Student: The target is a Corynebacterium protein annotated as polyketide cyclase / dehydrase and lipid transport: METSDSRHISVLSSADVQTIYDLARDLPQLPTWASGLAAGNLRLIDENRVELDSPMGQVLTTFTPRNDLGILDHIVVLPDGQEVLNPFRVVPHFLGSELIFTVRQGGDSEENFAADCQAVQADLERLVALAEGQG

The starting nanobody is: EVQLVESGGGLVQPGGSLRLSCAASGRTSSIKAVGWFRQAPGKGRELVASIFSSTGGTYYPDSVEGRFTISRDNAKRMVYLQMNSLRAEDTAVYYCAAPGSLKYELRPDYWGQGTQVTVSS

The predicted pose of the binder on its target:
């Protein structure tokens, strides 16, 4: 791997931190906003872990335990055993809250990296839309 | 865009071996993983092996582990499936496929046309 980069995707919301956090941490509801998940393929293992029976093999995602710090970091274990950390935070903002998700390029091409960033942007916008609709 | 083309299928006796090939062309740098799938008559597609580009790591479902081996030749842009000790129930159309993203669901977005493997006396 010759180069690697990170992109921090941020989205503002008028909803407060707790509203965003509770929605994002409601693991059975991940498919309602996270575009890479299909309903019915996700199985809750315990309060912090979900397993996905993906077409390419099993994927395990482990979230940081529930906390008051806005930390939604999670580790994805791919079918070959490799681990991917997705840093994800929600923090206070004077307009409400700010979501921050770090996308890492790893060994991806620039095209795939850009596409991943766009997909994350869209996912965060859906999460915000859900949070703001609860109103 | 990515194009995947399978080859190497055919008729083989029980206990025999075949090696399937998957040639990738187009934006091959965007291929993050390749899976081999099979579809027997009247059944859905099922994964038989996958290989991941960055690690070279592999995954096999329990039903085929030990008889099938997936491998990759990066210089030739090829992925192979070595199938040994073939049985009648291995008769199927075999497809290679690749997902567009590794984020959450590893749903294949790119599929080859398929190659027929028939195991028969």
């Amino acid at each position: 791997m010759e180069t690697s980069d990170s992109r921090h995707i941020s989205v503002l919301s008028s909803a407060d931190v707790q509203t965003i956090y509770d929605l994002a941490r409601d693991l059975p509801q991940l498919p309602t906003w996270a575009s890479g998940l299909a309903a019915g393929n996700l199985r809750l293992i315990d309060e912090n872990r979900v397993e996905l029976d993906s077409p390419m093999g099993q994927v395990l995602t482990t979230f940081t335990p529930r906390n008051d710090l806005g930390i939604l970091d999670h580790i994805v274990v791919l079918p070959d055993g490799q681990e991917v950390l997705n840093p994800f935070r929600v923090v206070p903002h004077f307009l409400g809250s700010e979501l921050i998700f770090t996308v890492r390029q790893g060994g991806d091409s620039e095209e795939n990296f850009a596409a991943d960033c766009q997909a994350v942007q869209a996912d965060l916008e859906r999460l915000v839309a859900l949070a703001e609709g609860q109103g | 865009e990515v194009q995947l083309v399978e080859s190497g299928g055919g008729l083989v006796q029980p206990g025999g071996s075949l090696r399937l090939s998957c040639a990738a062309s187009g934006r091959t740098s965007s291929i993050k993983a390749v899976g081999w799938f099979r579809q027997a008559p009247g059944k859905g597609r099922e994964l038989v092996a996958s290989i991941f580009s960055s690690t070279g790591g592999t995954y096999y479902p329990d039903s085929v582990e030990g008889r099938f081996t997936i491998s990759r030749d990066n210089a030739k842009r090829m992925v192979y499936l070595q199938m040994n000790s073939l049985r009648a129930e291995d008769t199927a159309v075999y497809y290679c496929a690749a997902p567009g993203s590794l984020k959450y669901e590893l749903r294949p977005d790119y599929w080859g046309q398929g190659t027929q493997v028939t195991v028969s006396s």

Where do they meet?

Tutor: With each chain numbered sequentially, the binder's framework, CDR2 and CDR3 surround target P55 and M56. CDR2 also reaches target P79, D80 and Q82, and CDR3 reaches target G36 and helix residue D116. All structures and binding effects here are a model's predictions, not measurements.

Student: The starting design is our first reference. Binder F52, in CDR2, rests on target P79 and D80. Would you expect F52Y to help engagement?

Tutor: No, predicted engagement seems unaffected. Tyrosine keeps both contacts, so the shared ring is probably what counts.

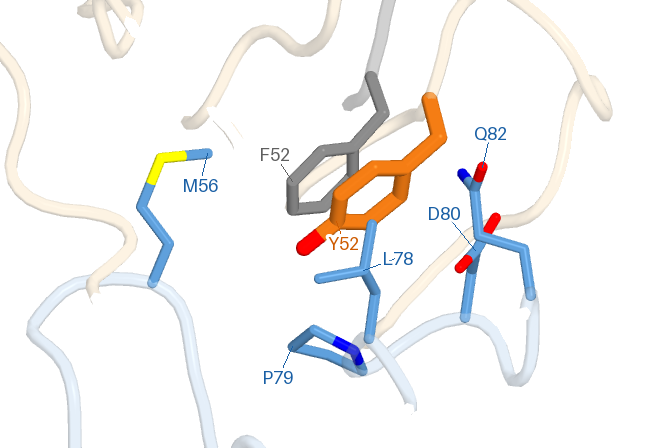
F52Y near target P79 and D80, with the old side chain gray, the new one orange and target residues blue. These views use one predicted model apiece and draw its polar contacts as dashes; the text counts only contacts that most of the models share.

Student: Binder S54 hydrogen-bonds to target Q82, and P99 in CDR3 lies against target M56. Is S54A/P99A neutral?

Tutor: No, it's predicted to be beneficial and becomes the reference. Both alanines only graze their partners, while binder S50 and P108 gain contact with target M56. Packing may settle better there, but neither substitution can be credited separately.

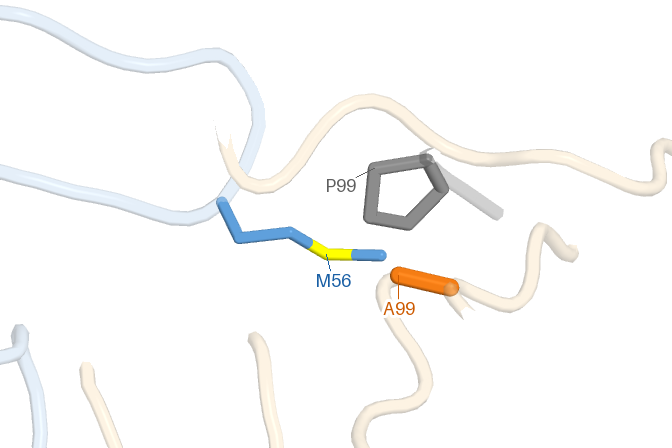
P99A beside target M56.

Student: Binder T58 grazes target P79 and D80, and A99 grazes target M56. Binder L102 and L106 share target L78, with L106 also covering target S54, M56 and P79. Is T58F/A99W/L102N/L106N likely to reinforce the interaction?

Tutor: No, it's likely undermined severely, and no reliable pose emerges. Polar replacements for two packing leucines could be responsible, as could the added bulk.

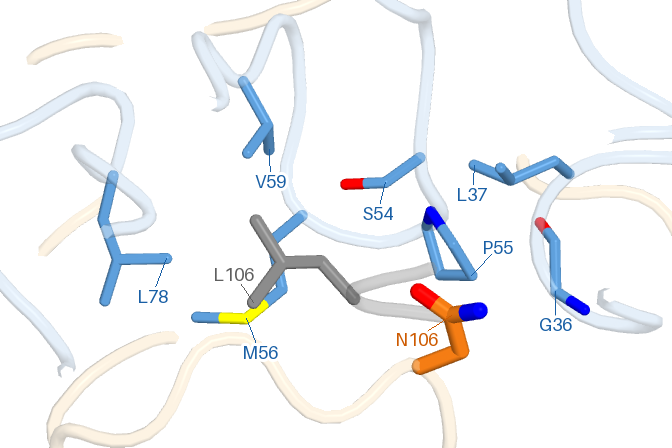
L106N with target S54, P55, M56 and L78.

Student: In CDR3, binder G100 hydrogen-bonds through its backbone to target N112. Should G100I help?

Tutor: No, engagement looks unchanged in the model. The bond persists, presumably because it needs no particular side chain.

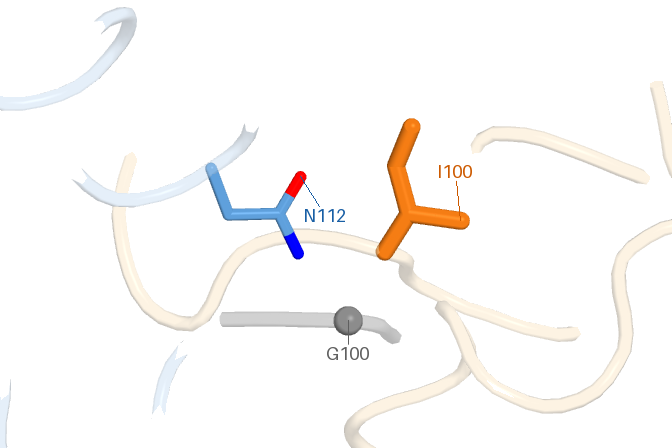
G100I beside target N112.

Student: Binder Y59, in CDR2, lies against target G57, Q58 and P79. Is Y59F neutral?

Tutor: Yes, it's predicted to be neutral. The ring still covers target G57 and P79, so the hydroxyl seems dispensable. We keep the reference.

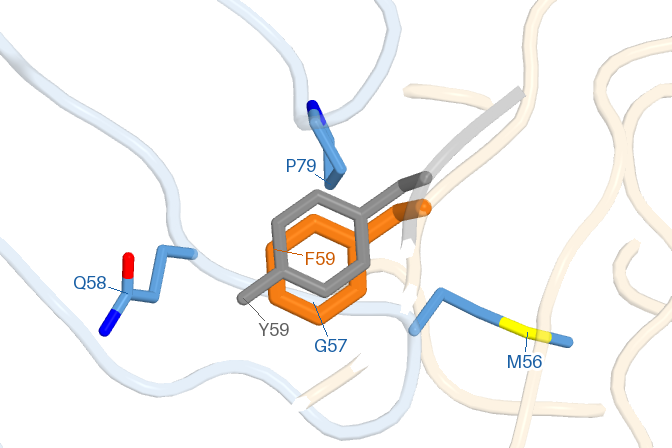
Y59F with target G57, Q58 and P79.

Student: Binder S50 bonds to the target M56 backbone, and T58 grazes target P79 and D80. Binder Y104 brushes target G36 and nearby strands, while E105 rests on that glycine. Would S50N/T58S/Y104F/E105A reinforce binding?

Tutor: No, the prediction is that it weakens. Binder N50 keeps the bond, A105 keeps its contact, and F104 settles on target F101, D116 and V120. Binder S58 has no steady partner, and contacts with target Q58 and P55 are lost, but the cause is unclear.

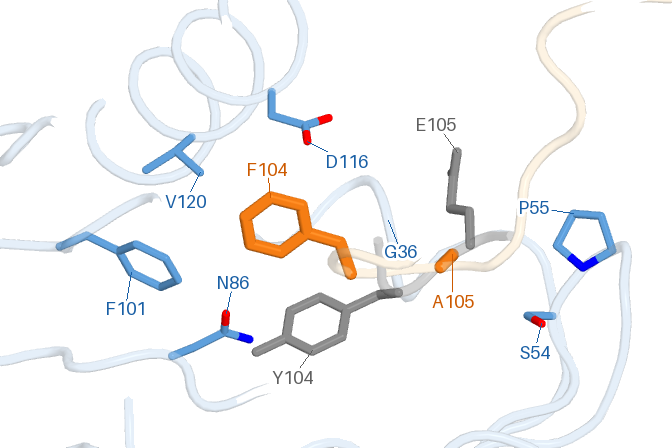
Y104F/E105A with target G36, F101, D116 and V120.

Student: Binder F52 and Y59 share target P79, K103 forms a salt bridge with target D116, and E105 touches target G36. Would you expect F52D/Y59F/K103R/E105D to help?

Tutor: No, it should hinder engagement badly, and the model finds no dependable pose. Y59F is harmless alone. I suspect F52D, which swaps a ring for an acid beside target D80, but it isn't isolated.

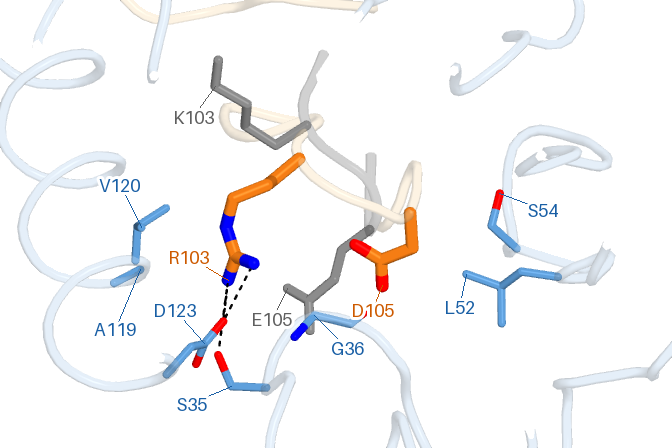
K103R/E105D with target G36, A119, V120 and D123.

Student: Binder Y104 still only brushes target G36 and the strands. Is Y104R neutral?

Tutor: No, it's modelled as beneficial and gives a new reference. Arginine lies along target A115, D116 and A119, forming a salt bridge with D116, while binder K103 pairs with target D108. A loosely placed residue apparently gains a definite anchor on the acidic helix.

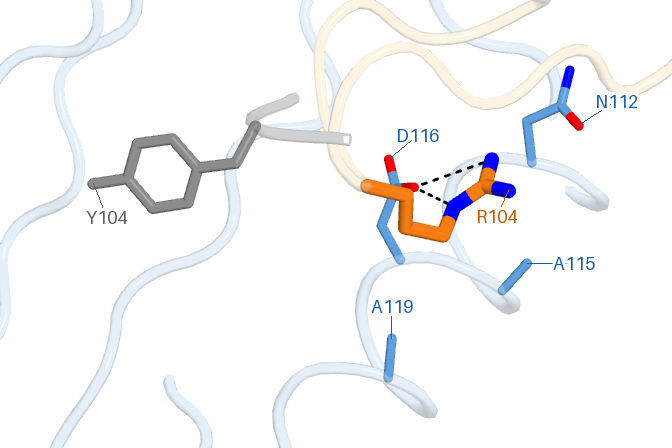
Y104R near target A115, D116 and A119, with the old binder laid onto the new pose.

Student: Binder K103 now touches target V103, R104 and D116 besides D108, and E105 touches target G36 and L52. Is K103G/E105L likely to reinforce the interaction?

Tutor: No, it's likely left as is, so the reference stays. Glycine gives up the salt bridge, and leucine meets target L37. Either the lysine contributes little or the substitutions offset each other.

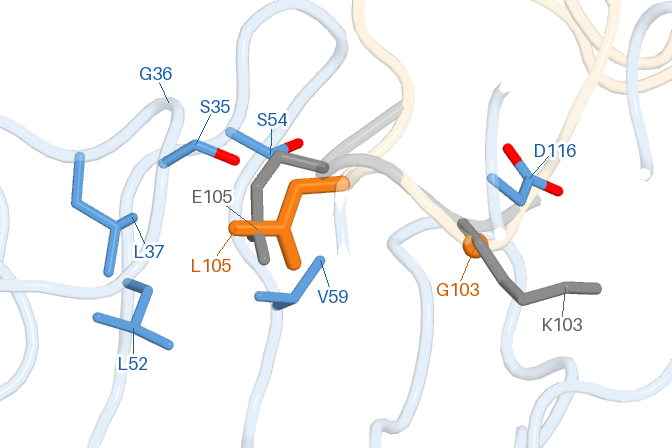
K103G/E105L with target G36, L37 and D116.

Student: Binder R104 pairs with target D116, and Y110 just reaches target N112. Should R104E/Y110P help?

Tutor: No, it should hinder engagement. Glutamate sits near target D116, so repulsion probably replaces attraction. Proline makes no steady contact and might also disturb the end of CDR3.

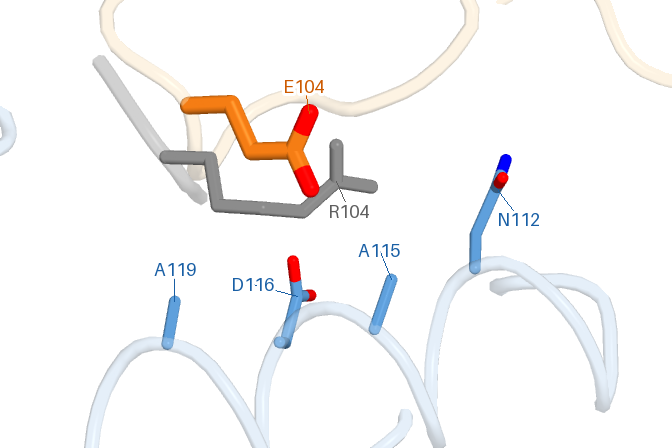
R104E near target A115, D116 and A119.

Student: Binder R27, in CDR1, has no steady partner here. Binder S50 holds target M56, F52 covers target P79 and D80, and R104 holds the helix. Is R27I/S50N/F52G/R104D neutral?

Tutor: No, it's predicted to be very detrimental. Binder I27 stays uninvolved and N50 keeps its contacts, but G52 scarcely reaches target D80 and D104 finds no partner. Losing the ring and the salt bridge together plausibly explains it.

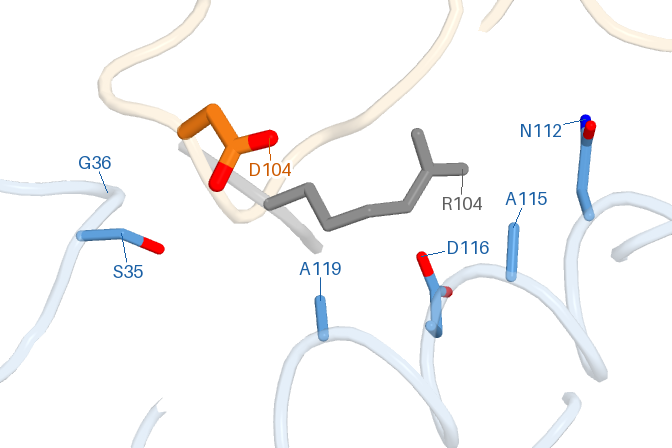
R104D with target N112, A115, D116 and A119.

Student: Binder Y59 covers target G57, Q58 and P79, K103 and R104 pair with target D108 and D116, and P108 sits on target P55 and M56. Would Y59F/K103G/R104Y/P108L reinforce the interaction?

Tutor: Yes, it's likely reinforced, and this becomes the reference. Binder F59 and L108 keep their predecessors' partners, while G103 makes only glancing contacts. The restored tyrosine now nestles among target G36, L37, F101, D116, A119 and V120, hydrogen-bonding to target D123. Since it was loosely placed before, the accompanying substitutions may let CDR3 seat it differently, perhaps through glycine's flexibility.

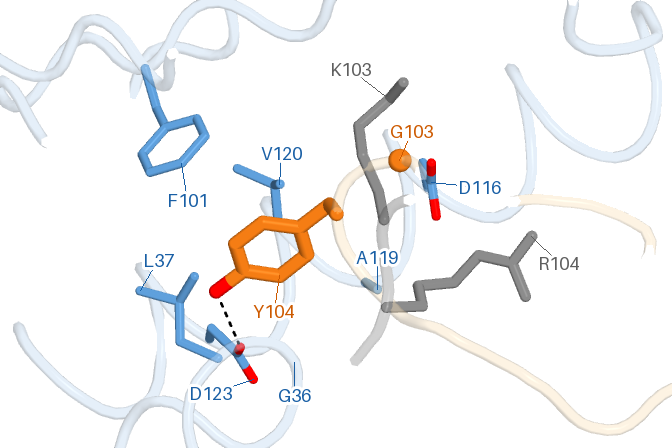
R104Y/K103G with target L37, F101, D116, V120 and D123.

Student: Binder F52 touches target M56, P79 and D80, and A54 grazes target Q82. Binder F59 covers target G57, Q58 and P79, and L108 covers target P55 and M56. Would you expect F52Y/A54Y/F59L/L108I to help?

Tutor: No, it should hinder engagement greatly. Binder Y54 reaches target Q82 and I108 keeps its partners, but L59 hardly meets target P79. Binder Y52 bonds to the target M56 backbone, while S50 loses that bond. CDR2 may be shifting out of place.

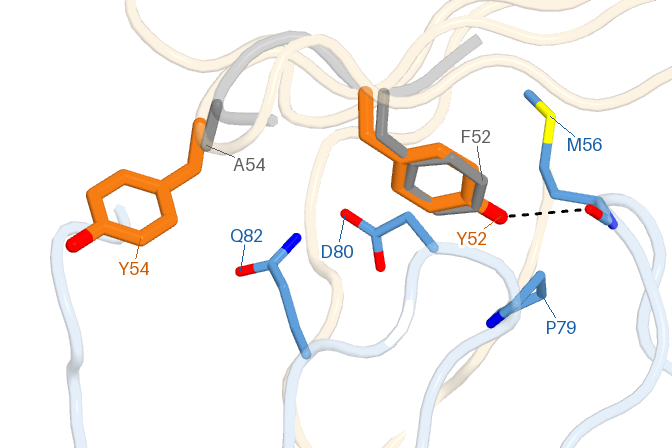
F52Y/A54Y with target M56, P79, D80 and Q82.

Student: Binder T55, in CDR2, hydrogen-bonds to target D80 and leans on target Q82. Is T55D neutral?

Tutor: No, it's detrimental in the prediction. Aspartate keeps no steady contact, probably because it lacks threonine's hydroxyl donor and is repelled by target D80.

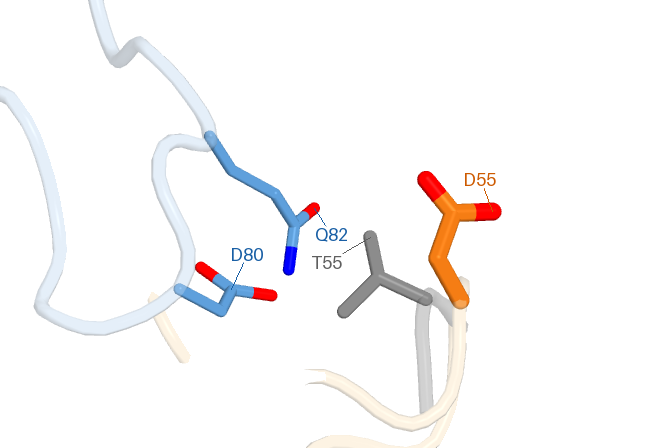
T55D beside target D80 and Q82.

Student: Binder L108 lies on target P55 and M56. Is L108I alone likely to reinforce the interaction?

Tutor: No, it's likely left as is. Isoleucine makes the same nonpolar contacts, which points to the CDR2 substitutions as the trouble in the F52Y/A54Y/F59L/L108I round.

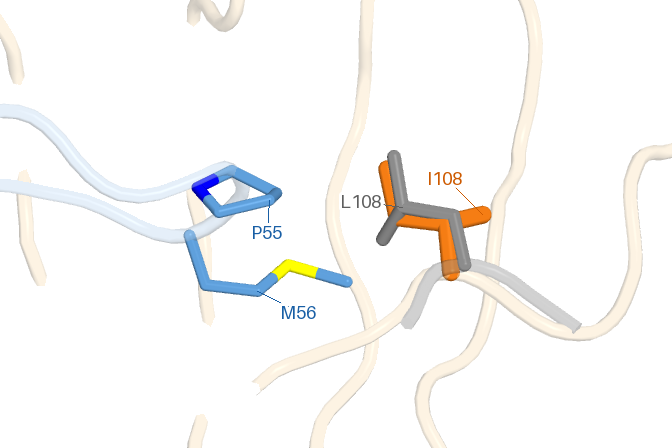
L108I against target P55 and M56.

Student: Binder V34, in CDR1, grazes target M56, and A54 grazes target Q82. Binder F59 covers target G57, Q58 and P79, while S101 bonds to target D108 and touches target N112. Should V34M/A54H/F59Q/S101R help?

Tutor: No, predicted engagement falls sharply, with no trustworthy pose. Crowding or loss of the ring at binder position 59 could be responsible, but there are no dependable contacts to judge by.

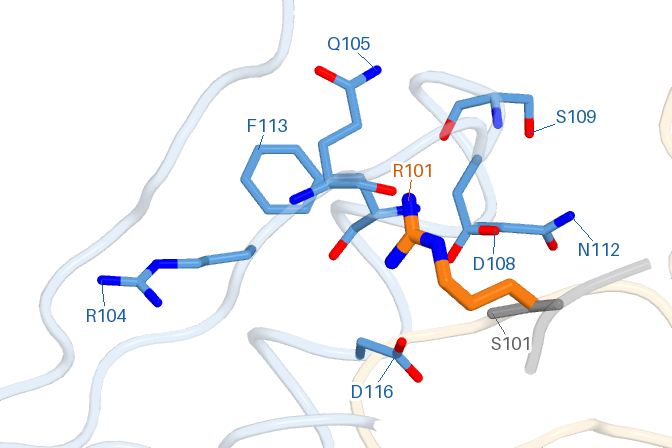
S101R near target D108 and N112, with the variant laid onto the earlier design's pose.

Student: Which design comes out best overall?

Tutor: The one carrying S54A/Y59F/P99A/K103G/P108L, with binder position 104 back to tyrosine. It has a confidently modelled interface and is predicted to bind far better than the start: EVQLVESGGGLVQPGGSLRLSCAASGRTSSIKAVGWFRQAPGKGRELVASIFSATGGTFYPDSVEGRFTISRDNAKRMVYLQMNSLRAEDTAVYYCAAAGSLGYELRLDYWGQGTQVTVSS

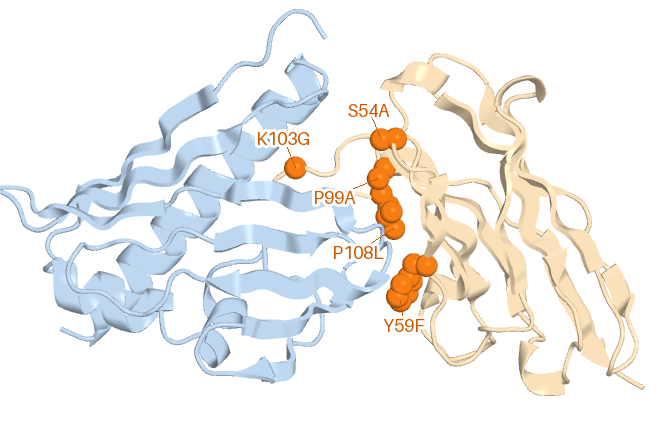
The final complex, with the target pale blue, the binder pale orange and side chains that differ from the start as orange spheres.

Student: So what does this target want from a binder?

Tutor: The predictions favor nonpolar cover over target P55 and M56, from binder F37, L47, L106 and leucine or isoleucine at 108, with binder L102 against target L78. In CDR2 they favor aromatic rings at 52 and 59 around target P79, and hydrogen-bond donors: S50 for the target M56 backbone and T55 for target D80.

Binder position 104 does best when anchored on the helix, either as arginine paired with target D116 or, in the best design, as tyrosine following G103 and reaching target F101, V120 and D123. Binder S101 and R107 add polar links to target D108 and D116, respectively.

The predictions disfavor acids facing target D80 or D116. Losing the CDR2 rings, making the CDR3 leucines polar and enlarging binder position 54 also look risky, though those appear only in combinations.